Interviewer: The target is a thioesterase domain-containing protein from Tenebrionidae: MSRKIKDVAGVLKYMRGRTSFDRVLEKVKILSIGDGTCFAELKLEDEHVNSMGVLHSGLATTLVDCISGYALMTKIPNAHVSIDIHFSFTKKILKGDTILIDGWVNKFGKTMAFLEVEMRDKASGETVIKGTHSKYIL

The starting minibinder is: SPEFESFEDLMDYIKDLAENGDEEDKEIARLAINIVRYFVAQFGATPEEAEQFQEALDAVEALN

Computed backbone of the complex, before any changes:
């Protein structure tokens, strides 16, 4: 694991630990980050799934939000706030599965950024979530 | 992975990377300050933390 990945993971761990909500991302592993992208993975455990053993939709929303937001942080120094998040589940993901989470900046200007996320089942390579995220640049 | 005990610890680390680090360290400092800025804008900072952040930001902005 590169020095950049280790250090960024440490910064994120500290900053996320300041809020109890973001603790849900504790087990998310950053694989790479830079140049308008953030690639991560998560093995689904008990805390990540609903009563049916399926990836919790609230967590899916948080992953779209945060991983694409990290991608934008590699491109601009500004703070930014979400305008909207849209995503669709295309396949079911269960406890014990590992998902790959790819976030990237599609484009940005002075006031708006348009981000995308794709999540895949690590074992099959199949897409399980596709989403978009638009942000206002402060 | 570095562990930070306080906001000041993190700001000092970023400042050190920016001022004393190699080119990879400086890239890390730039990304780290952007992450901190995002969280501070979303969740706030105390006046003391804002001063510490500004010092680290100044160090990063001095990079060419």
């Amino acid at each position: 694991m590169s020095r950049k990945i280790k250090d960024v993971a440490g910064v994120l761990k500290y900053m996320r630990g300041r809020t109890s909500f973001d603790r849900v991302l504790e087990k998310v592993k950053i694989l790479s980050i830079g140049d308008g992208t953030c690639f991560a993975e998560l093995k689904l455990e008990d805390e990540h799934v609903n009563s049916m053993g399926v990836l919790h939709s609230g967590l899916a929303t948080t992953l779209v939000d945060c991983i694409s937001g990290y991608a934008l942080m590699t491109k601009i120094p500004n703070a930014h706030v979400s305008i909207d998040i849209h995503f669709s589940f295309t396949k079911k993901i269960l406890k014990g599965d590992t998902i790959l989470i790819d976030g990237w900046v599609n484009k940005f200007g002075k006031t708006m950024a348009f981000l995308e996320v794709e999540m895949r089942d690590k074992a099959s390579g199949e897409t399980v979530i596709k989403g978009t995220h638009s942000k206002y640049i402060l | 992975s570095p562990e930070f005990e306080s906001f000041e610890d993190l700001m000092d680390y970023i400042k050190d990377l920016a001022e004393n680090g190699d080119e990879e360290d400086k890239e890390i400092a730039r990304l780290a300050i952007n992450i901190v800025r995002y969280f501070v804008a979303q969740f706030g900072a105390t006046p003391e933390e804002a001063e510490q952040f500004q010092e680290a930001l100044d160090a990063v902005e001095a990079l060419n």

Designer: Every structure and binding outcome here comes from computation, not from experiment.

Interviewer: Binder loop residue E3 only grazes target K13. Does E3→M improve predicted binding?

Designer: No, it stays about the same, so the incumbent remains. M3 rests on target D7, but binder S1 and P2 lose their contacts, perhaps cancelling any benefit.

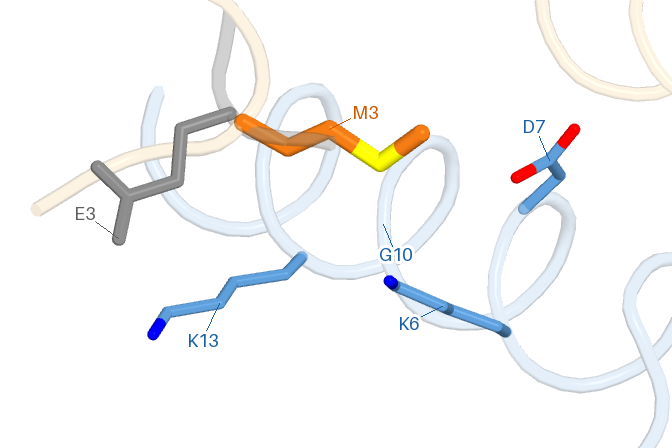
E3→M, with the old side chain gray, the new one orange, and target K6, D7, G10 and K13 blue. In every panel, a dashed line is a polar contact in that particular model; the description keeps to bonds found in a majority of the models.

Interviewer: In binder helix 2, E27 forms a salt bridge with target K4, and L31 nestles against target V8, I33, M73 and T74. Should E27→D/L31→M count as a predicted gain?

Designer: No, it loses binding in the model. No reliable pose emerges, and the two mutations' effects can't be separated here.

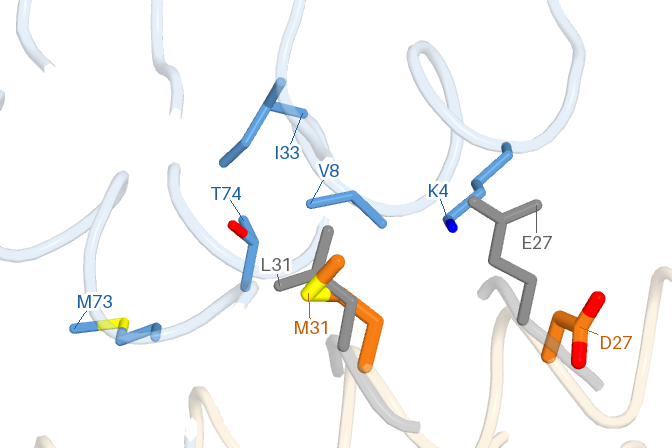
E27→D/L31→M beside target K4, V8, I33, M73 and T74.

Interviewer: On that helix, E24 pairs with target R3, and I28 lies against target R3, K4 and D7. Would E24→W/I28→S hurt?

Designer: Yes, it's predicted to hurt badly. The pose is uncertain, but removing both a negative charge and a hydrophobic side chain plausibly loosens this patch.

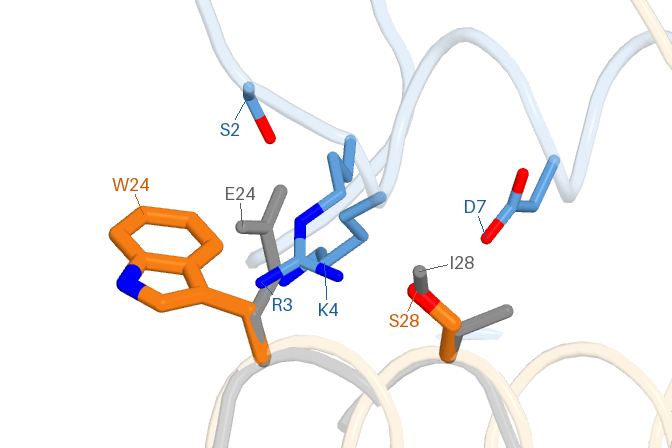
E24→W/I28→S beside target R3, K4 and D7.

Interviewer: Further along, binder N34 hydrogen-bonds to the target backbone at M73 and I76, while binder F39 covers target M15 and R16. Is N34→E/F39→A bad news?

Designer: Yes, the prediction is very bad news, with no trustworthy pose. Glutamate lacks asparagine's hydrogen-bond donor and alanine lacks the ring, so either could be responsible.

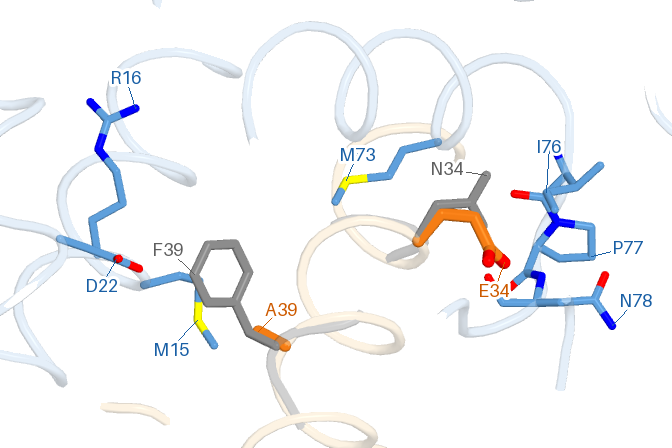
N34→E/F39→A overlaid on the incumbent's pose, near target M15, R16, M73 and I76.

Interviewer: Binder S1 hydrogen-bonds to the backbone of target K6. What does S1→Q do?

Designer: Nothing notable; predicted binding holds steady and the incumbent stays. Q1 leans on target A9 and G10 instead, apparently an even trade.

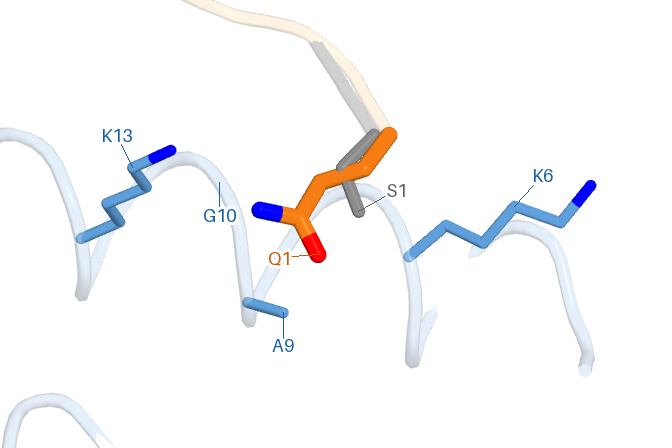
S1→Q beside target K6, A9 and G10.

Interviewer: Y13, in binder helix 1, touches and hydrogen-bonds to target D7. V36, in helix 2, contacts target M15. Is Y13→F/V36→S likely to strengthen binding?

Designer: Yes, it's predicted to, and this becomes the incumbent. F13 still lies against D7 without the hydrogen bond, and S36 hardly reaches M15. The lost contacts seem dispensable, but they don't explain the gain, and neither mutation can be credited alone.

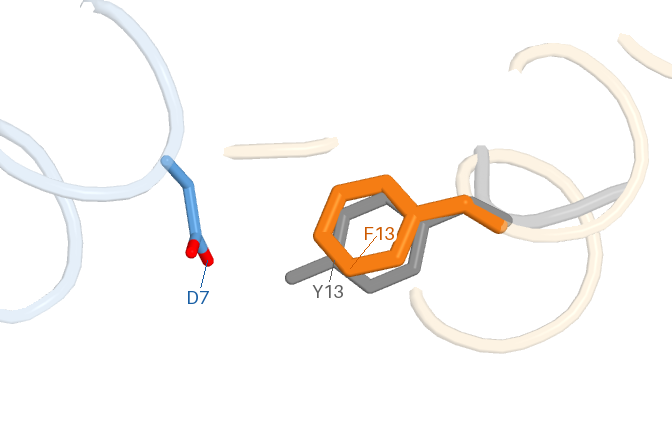
Y13→F beside target D7.

Interviewer: Binder loop residue P2 also rests on target D7. Does P2→I make a better binder?

Designer: Yes, predicted binding goes up, and the mutation is kept. I2 retains that contact, binder S1 loses its hydrogen bond, and binder F43 now reaches target R18. Removing proline's backbone constraint may let the loop settle better.

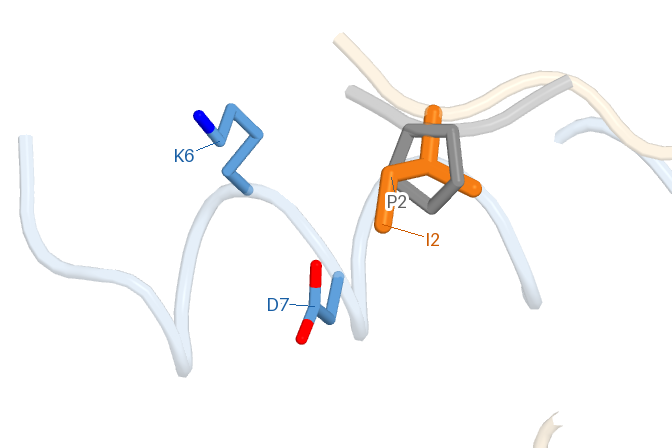
P2→I beside target K6 and D7.

Interviewer: R37, in binder helix 2, hydrogen-bonds to the backbone of target P77. Should R37→G be considered a gain?

Designer: No, it loses a great deal of predicted binding. The bond disappears and G37 scarcely meets P77. Glycine's flexibility may also destabilize the helix.

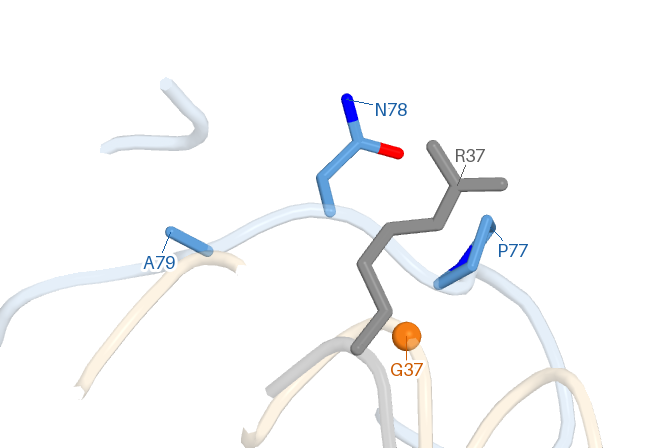
R37→G beside target P77, N78 and A79.

Interviewer: L10, in binder helix 1, sits against target V11 and Y14. Would L10→Q hurt?

Designer: Yes, it's predicted to hurt severely. Q10 touches target V11 and M15 but leaves Y14. A polar amide probably suits this hydrophobic face poorly.

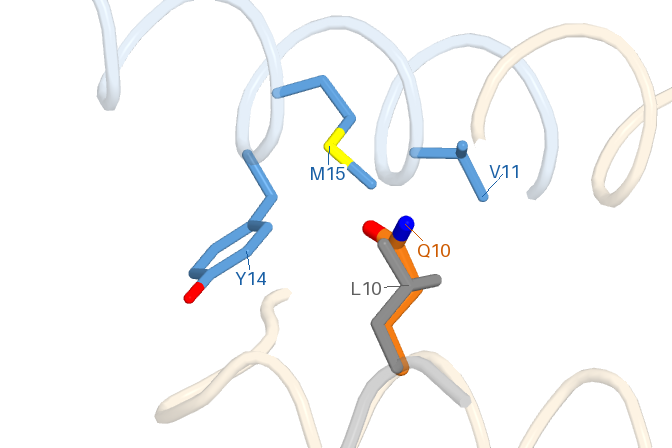
L10→Q beside target V11, Y14 and M15.

Interviewer: In the incumbent, L31 contacts target V8, I33 and T74. Is L31→M alone bad news?

Designer: Yes, computed binding falls sharply. M31 keeps those partners and adds target K4, so the contacts offer no clear explanation. Branched leucine may fit better than flexible methionine.

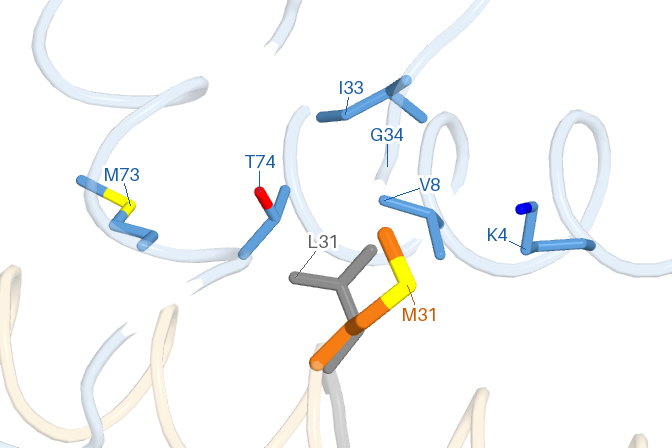
L31→M beside target K4, V8, I33 and T74.

Interviewer: Its binder neighbor A32 just brushes target V11. What does A32→Q do?

Designer: It greatly weakens predicted binding and leaves no dependable pose. There may be too little room for glutamine against the target helix.

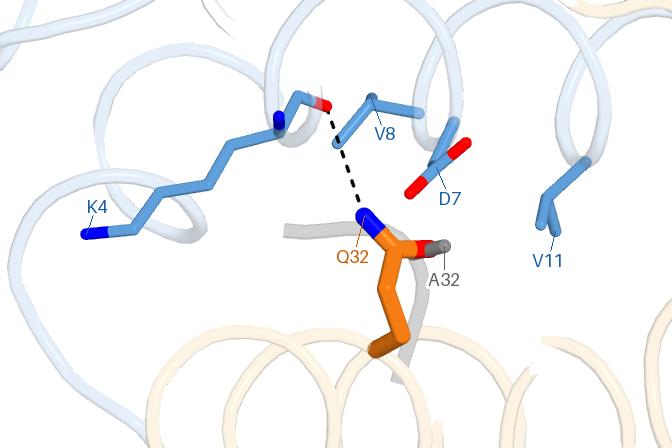
A32→Q beside target D7, V8 and V11.

Interviewer: Y38, in binder helix 2, lies against target M73 and H80. Is Y38→E likely to strengthen binding?

Designer: No, it's expected to weaken it considerably. E38 keeps both partners and even hydrogen-bonds to the H80 backbone, but that probably can't repay swapping an aromatic ring for a charge beside methionine.

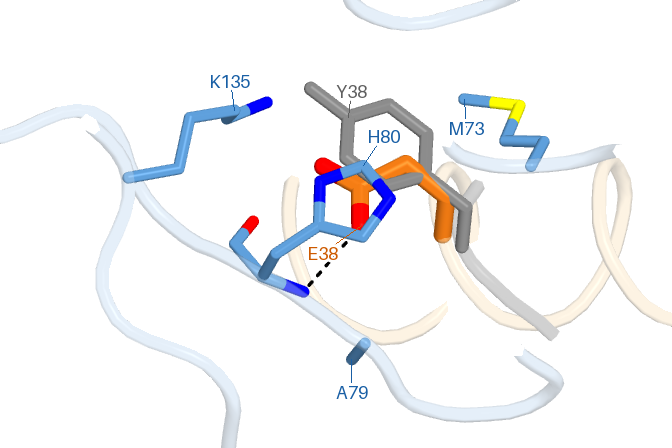
Y38→E beside target M73, H80 and K135.

Interviewer: Back to binder A32, close to target V11, and binder R37, bonded to target P77. Does A32→S/R37→G improve things?

Designer: No, it's predicted to bind far worse. S32 meets V11, but the hydrogen bonds from binder R37 and N34 to the target backbone vanish. R37→G alone already costs heavily, so serine's role is unclear.

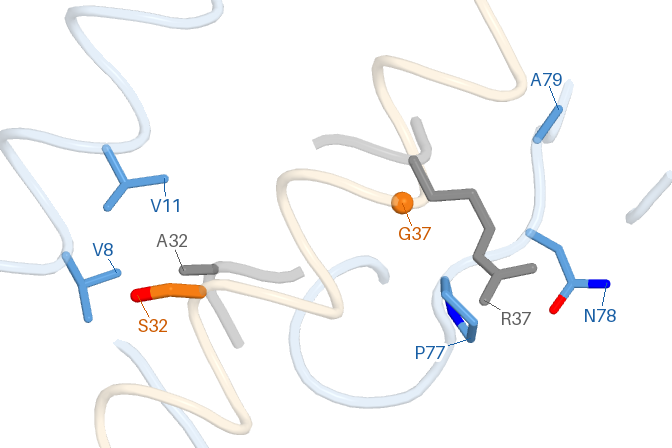
A32→S/R37→G beside target V11, P77 and N78.

Interviewer: And should Y38→F, at the binder position touching target M73 and H80, be considered a gain?

Designer: No, the predicted loss is large. F38 touches the same residues, so the contacts don't account for it. Taken with Y38→E, this suggests that both the ring and its hydroxyl matter.

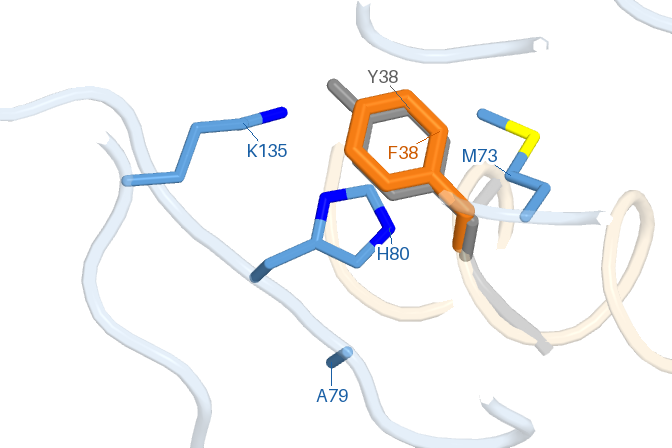
Y38→F beside target M73, H80 and K135.

Interviewer: Binder F13 rests on target D7. Would F13→W hurt?

Designer: Yes, it's predicted to hurt a lot. W13 adds contact with target V11, but binder D22 loses its salt bridge to target R3. The bulkier ring may nudge the binder out of place.

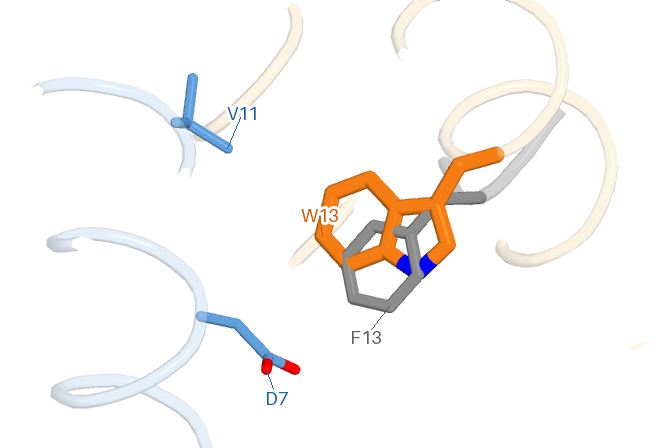
F13→W beside target D7 and V11.

Interviewer: In binder helix 1, F7 touches target Y14 and makes a backbone hydrogen bond to it, while L10 contacts target V11 and Y14. Is F7→W/L10→N bad news?

Designer: Yes, modelled binding is much worse, and the pose is unresolved. Given L10→Q, a polar residue at position 10 is suspect, though tryptophan may contribute.

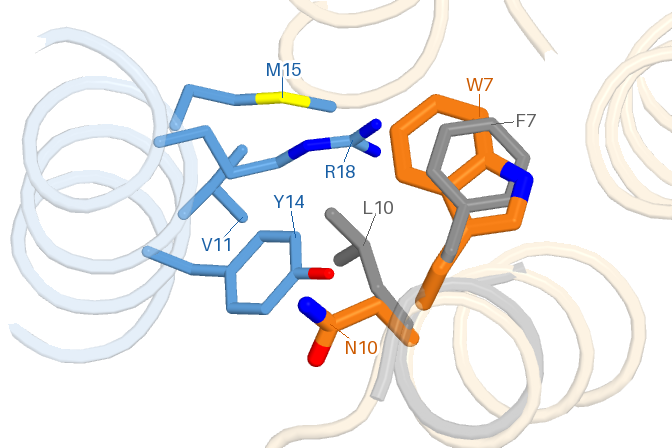
F7→W/L10→N overlaid on the incumbent's pose, near target V11, Y14, M15 and R18.

Interviewer: Binder E24 lies along target R3 in a salt bridge. What does E24→W do alone?

Designer: It weakens predicted binding markedly. W24 makes little contact with R3, and binder D22 loses its bridge too. That arginine appears to need its acidic partners.

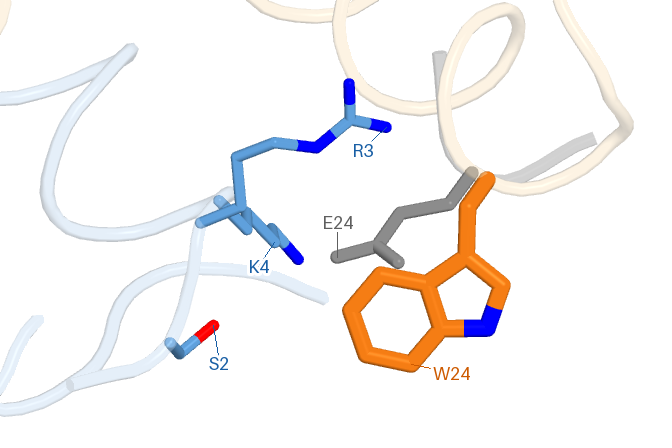
E24→W beside target S2, R3 and K4.

Interviewer: Binder I2 contacts target D7. Is I2→Q likely to strengthen binding?

Designer: Yes, the prediction improves, making this the incumbent. Q2 lies against target K6 instead. Both replacements beat proline, perhaps through backbone freedom, and polar glutamine may better suit these charged surroundings.

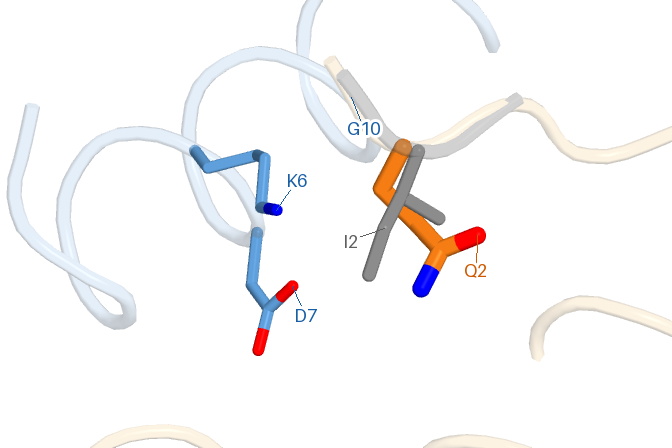
I2→Q beside target K6, D7 and G10.

Interviewer: Which design is best overall?

Designer: That one, carrying P2→Q/Y13→F/V36→S, and it's predicted to bind far better than the start, with a confidently modelled interface: SQEFESFEDLMDFIKDLAENGDEEDKEIARLAINISRYFVAQFGATPEEAEQFQEALDAVEALN

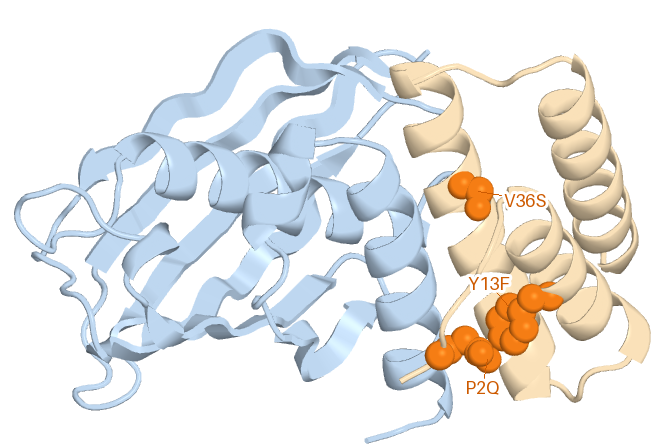
The final complex, with the target pale blue, the binder pale orange and the mutated side chains as orange spheres.

Interviewer: What does this target want from a binder?

Designer: The predictions favor a closely fitted hydrophobic center: binder L10 against target V11 and Y14, binder L31 against target V8, I33 and T74, and a small alanine at 32. Binder F4 and I35 also line this surface, though neither is varied.

Around it, they favor acidic binder residues, especially E24, facing target R3, binder R37 bonding to the backbone of target P77, and tyrosine at binder position 38 against target M73 and H80. They also prefer glutamine at binder position 2, and phenylalanine at 13 together with serine at 36.

They argue against a polar residue at binder position 10, tryptophan at 13 or 24, glutamine at 32 and glycine at 37. Even conservative mutations such as L31→M and Y38→F carry large predicted costs, so keeping the same contacts is no guarantee of keeping the fit.